The target is the endoribonuclease YbeY from Actinomycetota, an enzyme involved in ribosomal RNA maturation. Its binding site spans an exposed face of β-strands, neighbouring helices and several acidic loops.

Target sequence: MMAVFVADEQSDVPVDTDRLSSLTSFVLAEQRVPSSMEVSVMAVDTATIHELNRTHMDSDKPTDVLAFPLDAPGEATDAPSILGDVVLCPAVAEAQAAEHGKTTQAEMDLLVVHGLLHLLGHDHAEDEERRIMFGLTDELLAGFAAAGVTEGSS

Starting design, a 67-residue minibinder: NIPRRRLQLHLALPQLPPEASEEEIVAAAEAFLRSLPEEEQREMAEPFEVILGAHLRFKRAGKRVYK

Predicted starting complex, target first:
């Protein structure tokens, strides 16, 4: 059975793992990702994401999120498939949210969607790519918020 | 345990530069699996086979990590 896995591997900043699991499921459904694919979202401390960023991105500093794309949608026909992993650092997200007058939760939601879109092949290296990816990010976050409001009103 | 062990694989596999060989990736994955308690080695055997296969496909496709 394929599932969305969310894990909190840090204690610096409270993380609502149920919310992030729901957000991840929402994004994958909206993007028509087969339910047969595994996805994980992992919250880690600053030291851990620093090491991942150093070894995988050759950048000797912490970062807010990393995306590890593995299989693409539609590739798995005869074997279990893994879309990939999103690794975020809530401590970095909290600091960034404070700088921009946002809640930490809003920043973490954005980082999760951003990472998931990377797993799906989106990038933002070019201006047009960036505009498309960030526009889709905003659309998905708005859709998630609307879905929760609609269900709560019923 | 699975998400935690997957994170540990990202710390162990492939921590090497993008030019790491498939043999190096397999060796690192096997070393990590052998470092676990025996009961966990049995529990993780099938998930590791799936994850390792995915990492090898990732390498063959020339994919990269994103931020």
């Amino acid at each position: 059975m394929m599932a969305v896995f969310v894990a909190d591997e840090q204690s610096d900043v409270p993380v609502d793992t149920d919310r992030l699991s729901s957000l991840t499921s929402f994004v994958l459904a909206e993007q028509r990702v087969p339910s047969s694919m595994e996805v994980s979202v992992m919250a880690v401390d600053t030291a851990t994401i620093h090491e991942l960023n150093r070894t995988h991105m050759d950048s000797d500093k912490p970062t807010d999120v990393l995306a590890f794309p593995l299989d693409a949608p539609g590739e798995a026909t005869d074997a279990p498939s893994i879309l990939g992993d999103v690794v975020l650092c809530p401590a970095v997200a909290e600091a960034q949210a404070a700088e921009h007058g946002k809640t930490t939760q809003a920043e973490m939601d954005l980082l999760v969607v951003h990472g998931l879109l990377h797993l799906l092949g989106h990038d933002h290296a070019e201006d047009e790519e960036r505009r498309i990816m960030f526009g889709l990010t905003d659309e998905l976050l708005a859709g998630f918020a609307a879905a929760g409001v609609t269900e709560g009103s019923s | 345990n699975i998400p935690r062990r997957r994170l540990q694989l990202h710390l162990a596999l492939p921590q090497l530069p993008p030019e790491a060989s498939e043999e190096e990736i397999v060796a690192a994955a096997e070393a990590f699996l052998r470092s676990l308690p025996e009961e966990e080695q049995r529990e993780m055997a099938e998930p590791f086979e799936v994850i390792l296969g995915a990492h090898l496909r990732f390498k063959r496709a020339g994919k990269r990590v994103y931020k």

The binder meets this site with helix 1, helix 3 and its C-terminal tail. All structures and changes in binding here are computed, and none has been checked by measurement. Each trial is compared with the parent, the best design so far. Edits always refer to binder residues.

## Trial 1: R6F/K67L

R6F/K67L yields a binder predicted to be equivalent to the parent. In helix 1, R6 gives up salt bridges to target E38 and D85, and the phenylalanine rests on target F5 instead. At the tail's end, L67 keeps the backbone hydrogen bonds to target H114, H118 and H124, and adds target T63 and L66 to its contact with M57. New packing may offset the lost charge pairs. The parent stays.

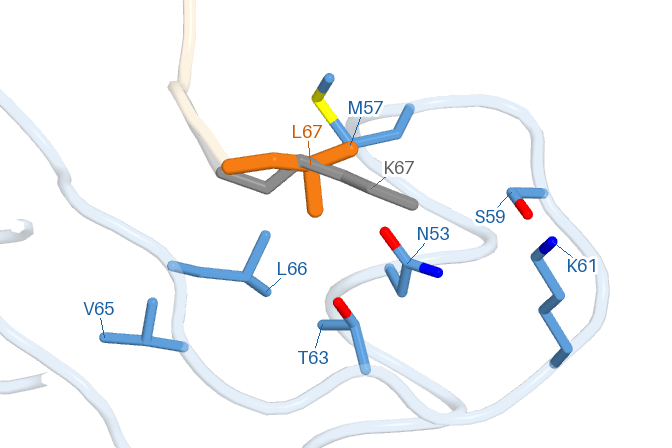
K67L near target M57, T63 and L66, with the old side chain gray, the new one orange and target residues blue. Here and below, any dashes link polar atoms that lie close in one sampled model; the description keeps to bonds found in a majority of the models.

## Trial 2: A54V/R64L

The A54V/R64L variant is predicted to reduce affinity. In the parent, A54 in helix 3 sits against target L70 and I82, and tail residue R64 pairs with target D123. The variant has no reliable docked structure, so crowding by valine and loss of the salt bridge are only possible explanations. It is dropped.

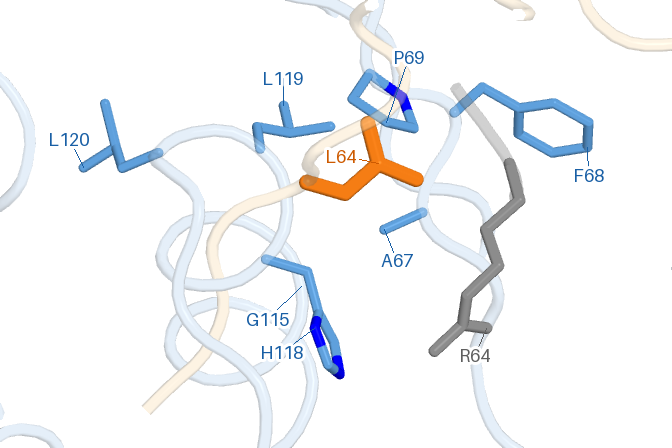
R64L, laid onto the parent's pose, near target F68, P69 and H118.

## Trial 3: R57M/K67L

Against the parent, R57M/K67L is expected to bind more weakly, and its placement on the target is uncertain. Methionine cannot replace the salt bridge from R57 in helix 3 to target D71. Since K67L was tolerated in trial 1, suspicion falls on R57M, though it is not tested alone. The parent stays.

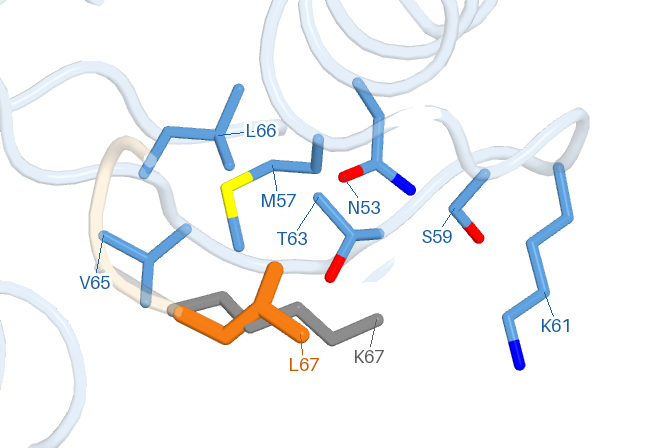
K67L near target M57, T63 and L66.

## Trial 4: R4V/L13M

R4V/L13M leaves predicted binding about level with the parent. Both positions lie in helix 1. Valine touches target E9 as arginine did, and neither leucine nor methionine at 13 makes a lasting contact. The edits are not kept.

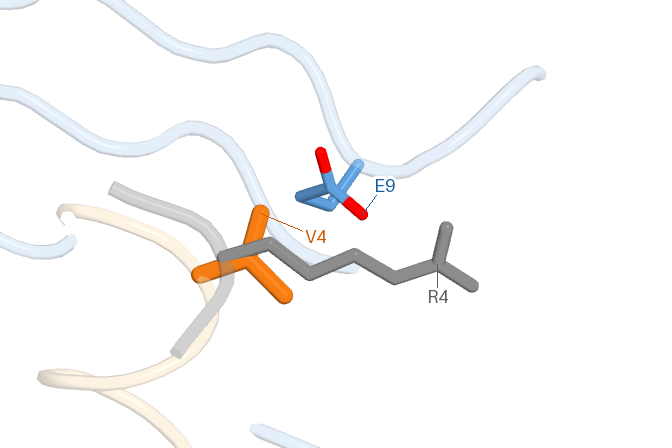
R4V beside target E9.

## Trial 5: L11I/K67Y

L11I/K67Y is affinity-neutral in the prediction. In helix 1, position 11 trades target T48, E51 and L52 for M42. Y67 retains the lysine's contact with target M57 and all three histidine hydrogen bonds, which use the binder's backbone and so need no particular side chain. The parent stays.

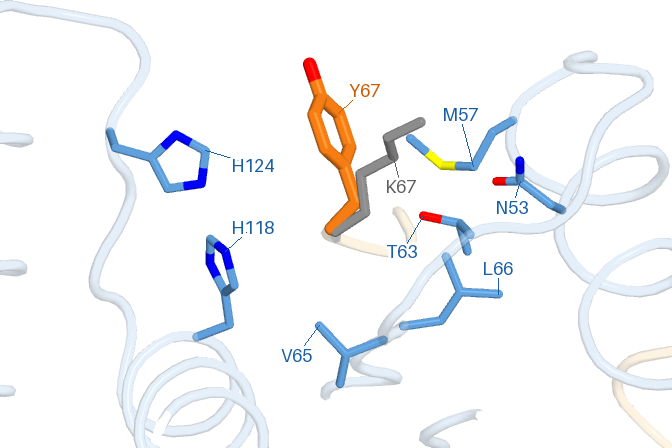
K67Y near target M57, H118 and H124.

## Trial 6: R6S/L13Y

R6S/L13Y and the parent are predicted to bind about equally. Serine replaces two salt bridges with a hydrogen bond to target D85, while Y13 still finds no steady partner. R6 again looks replaceable, but the edits are not kept.

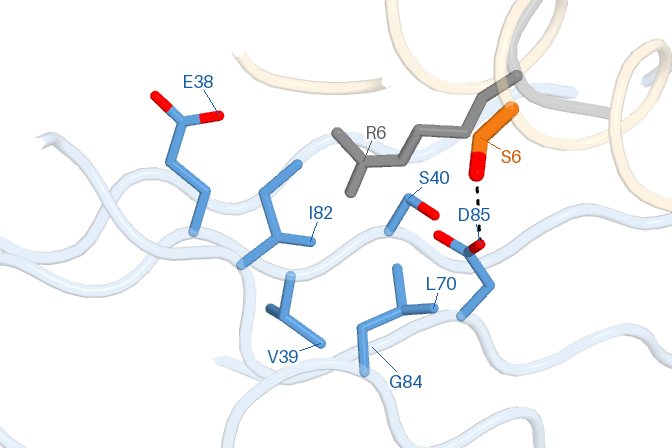
R6S near target E38, I82 and D85.

## Trial 7: L7A/K63R

L7A/K63R yields a far tighter predicted binder. L7 in helix 1 lay against target M42, V44 and T48; alanine touches E9 and M42, and binder H10 gains contacts with target S40 and M42. The smaller side chain may let the helix settle onto the strands.

In the tail, K63 hydrogen-bonded to the backbone of target L70, whereas R63 lies against target A72 and forms a salt bridge with E75. Either edit could account for the gain, and both enter the new parent.

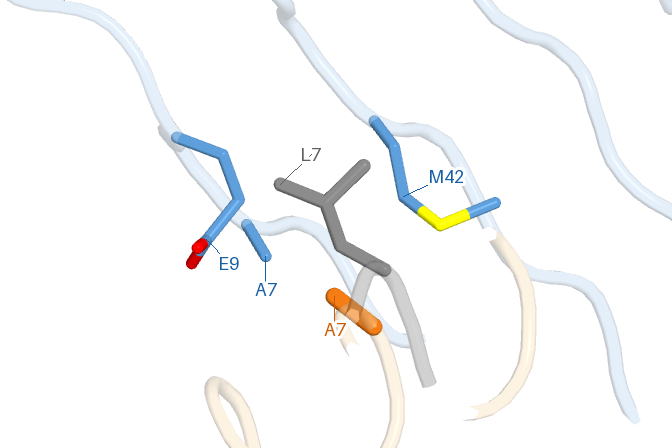
L7A near target A7, E9 and M42, with the old binder laid onto the new pose.

## Trial 8: A7N/F58Q

The A7N/F58Q variant lowers computed affinity. Asparagine brings a polar group against target A7 and M42, and binder H10 loses its hydrogen bond to target S40. In helix 3, F58 covered target F68, P69 and L70, but glutamine reaches only L70. Both edits plausibly suit these nonpolar surfaces less well, and neither is kept.

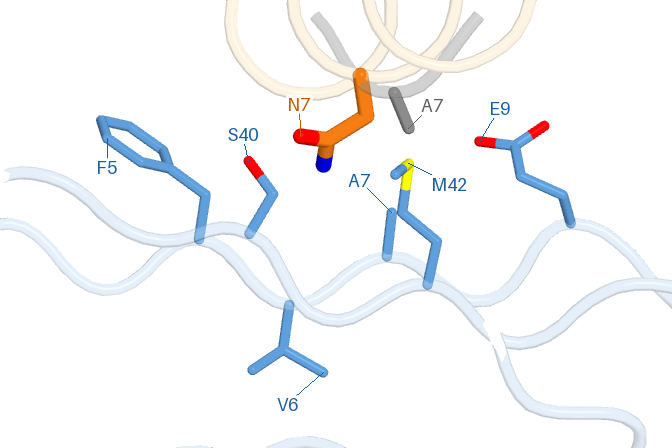
A7N near target A7, S40 and M42.

## Trial 9: L16G/H55Y

Compared with the parent, L16G/H55Y is predicted to bind far more weakly. Position 16, in the loop after helix 1, only grazes the target before and after. H55 in helix 3 rests on target L70, which tyrosine hardly reaches. These changes do not readily explain so large a loss; glycine might loosen the binder's own fold. The parent stays.

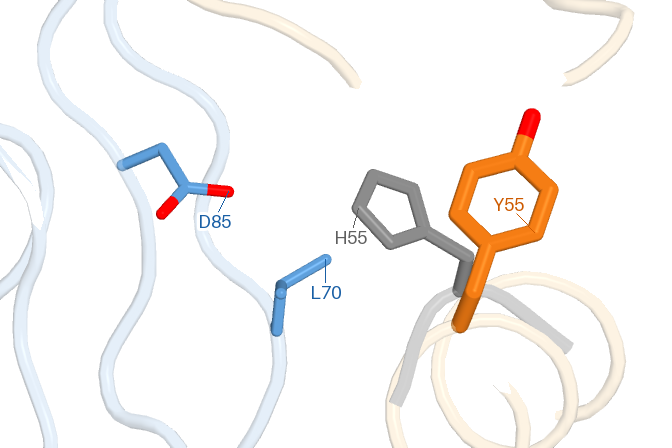
H55Y near target L70 and D85.

## Trial 10: P14V/V50A

P14V/V50A yields a tighter binder in the model. At the end of helix 1, V14 keeps the backbone hydrogen bond to target H56 and the contact with F68, but packs less widely than proline. In helix 3, A50 withdraws from target P80 and only brushes I82. Binder Q8 gains a hydrogen bond to target E9. The contacts explain little of the gain, although removing proline may favor the helix. Both edits are carried forward.

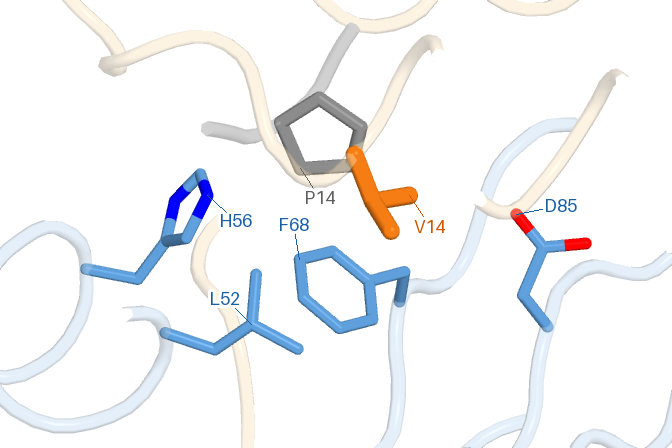
P14V near target L52, H56 and F68.

## Trial 11: R6Q/A50V

R6Q/A50V is predicted to be a neutral change. Glutamine stays on target F5 but loses the salt bridge to E38, and V50 restores packing on target I82. This hints that P14V mattered more in trial 10, though R6Q clouds the comparison. The parent stays.

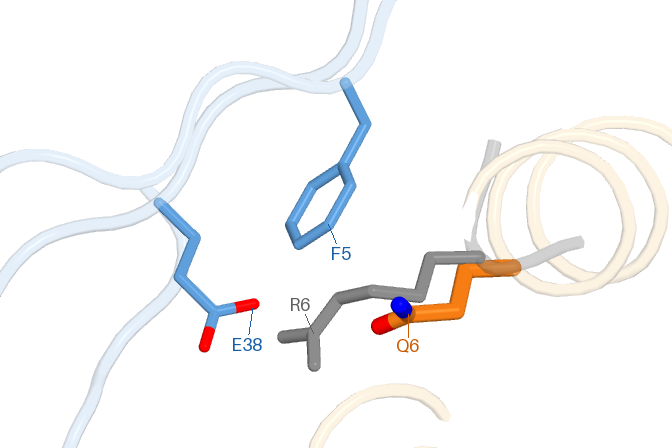
R6Q near target F5 and E38.

## Trial 12: P3E

P3E and the parent are expected to bind about the same. Near the start of helix 1, glutamate leans on target F5 just as proline did, suggesting an undemanding contact. The edit is not kept.

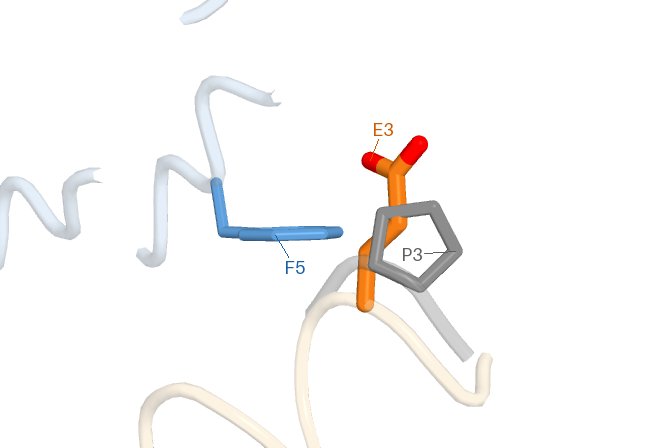
P3E beside target F5.

## Trial 13: H10R/A50V

H10R/A50V yields a much looser predicted binder. H10 in helix 1 fits among target S40, M42, I82 and D85, hydrogen-bonding to D85. Arginine forms salt bridges with target E38 and D85 but leaves M42, and the tail loses contacts with target D123 and M57. V50 touches target P80 and I82.

Because A50V was tolerated in trial 11, H10R is the likelier cause: extra charge pairs may not make up for histidine's compact fit. The variant is dropped.

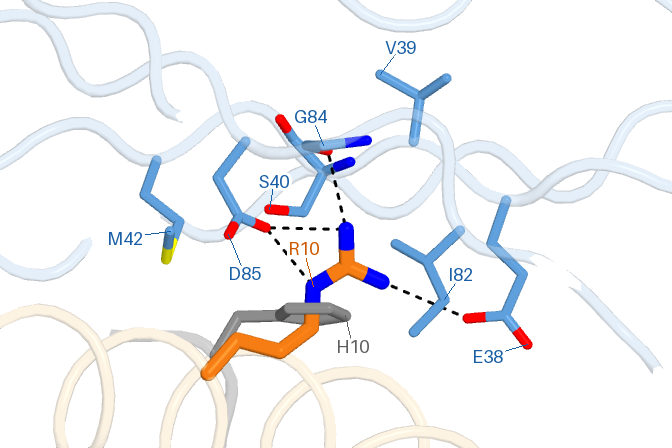
H10R near target E38, S40, M42 and D85.

## Trial 14: A7P

A7P enhances predicted affinity, and as a lone edit it earns the credit. Proline keeps the contacts with target A7 and M42 and adds F5. Its compact nonpolar ring seems to cover this shallow strand surface better than alanine, despite proline's usual cost in a helix. This becomes the parent.

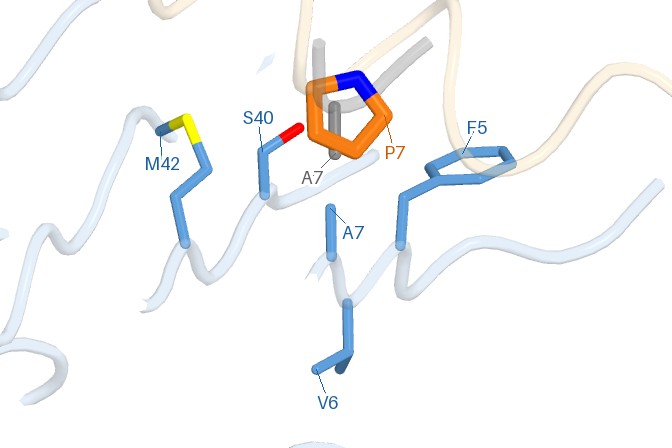
A7P near target F5, A7 and M42.

## Trial 15: P18I/K67Q

Set against the parent, P18I/K67Q is modelled to bind equally well. Loop residue P18 rests on target T55 and H56, while isoleucine merely skims T55. Q67 keeps the contact with target M57 and the backbone bonds to H118 and H124, and adds a hydrogen bond to T63. The parent stays.

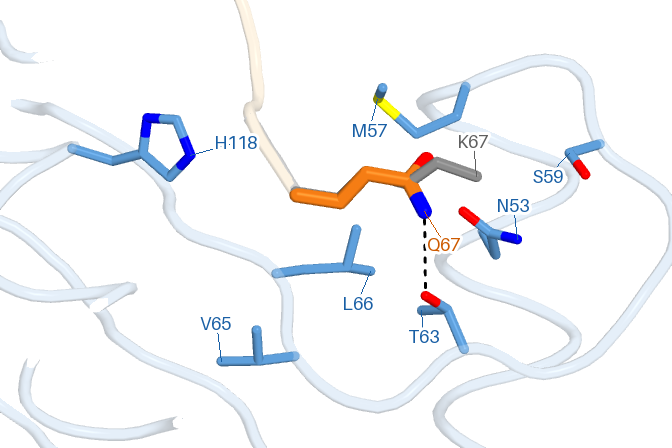
K67Q near target M57, T63 and H118.

## Trial 16: P7F/Q15L

P7F/Q15L yields a far weaker binder in the prediction. Phenylalanine leaves target F5 and extends to E9 and V44. At the end of helix 1, L15 packs against target E51 and L52, where glutamine made only glancing contact. Meanwhile binder Q8 loses target E9, and binder H10 loses S40. Bulk at position 7 may displace the helix, consistent with trial 7, but Q15L could contribute. Neither edit is kept.

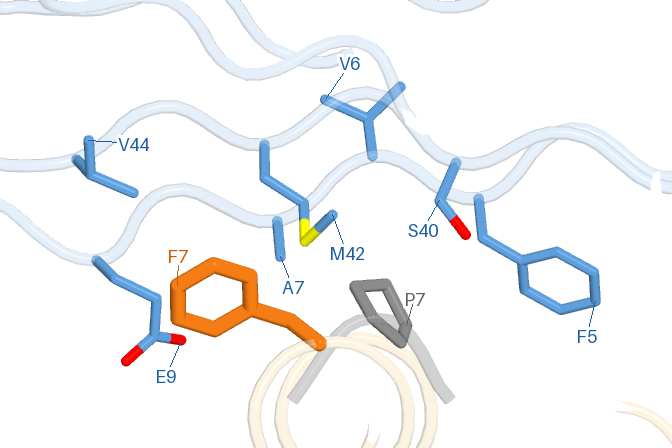
P7F near target F5, E9, M42 and V44.

## Trial 17: R57A/F58L

R57A/F58L sharply reduces predicted affinity. Alanine removes the salt bridge to target D71, and leucine holds target L70 but loses P69. Binder R63 also loses its bonds to target L70 and E75. Helix 3 and the tail may depend on each other to grip this loop. The parent stays.

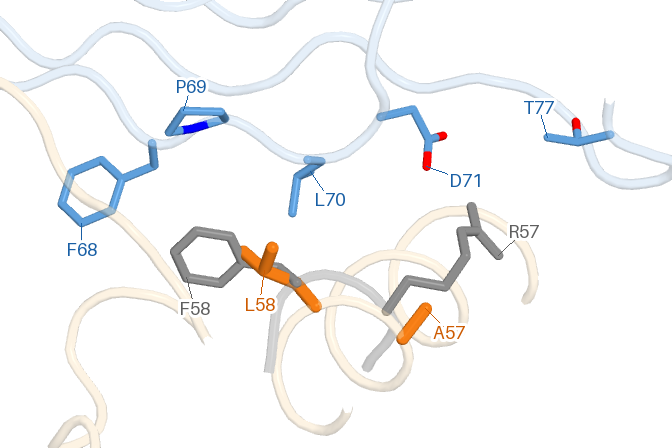
F58L and R57A near target P69, L70 and D71.

## What the target wants

The best design is that of trial 14, which differs from the start by L7P/P14V/V50A/K63R. It is predicted to bind far more tightly than the start, with a confidently modelled interface.

Final sequence: NIPRRRPQLHLALVQLPPEASEEEIVAAAEAFLRSLPEEEQREMAEPFEAILGAHLRFKRAGRRVYK

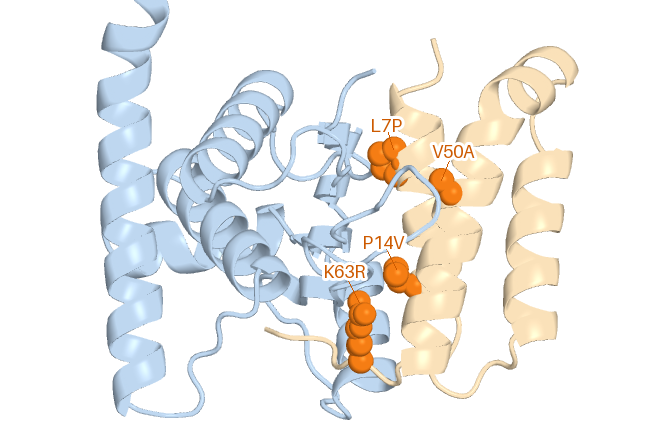
The final complex, with the target pale blue, the binder pale orange and side chains that differ from the start as orange spheres.

On helix 1, the predictions favor a compact nonpolar residue at 7, proline best among those tried, over target F5, A7 and M42. They favor histidine at 10, between target M42 and D85, and valine at 14, by target L52 and F68, though valine was only introduced in a pair.

Along the target's acidic loop, they favor binder R57 opposite D71, R63 opposite E75, and aromatic F58 over P69 and L70, with A54 and H55 retained. In the tail, binder R64 pairs with target D123, while the untested V65 and Y66 supply packing and a backbone bond to target A67. Binder positions 3, 4, 6, 13, 50 and 67 appear tolerant.

The predictions argue against bulky or polar residues at 7, arginine at 10, removing the charge at 57 or 64, shrinking F58, and combining L16G with H55Y. These warnings all come from paired edits, so the share of each remains an inference.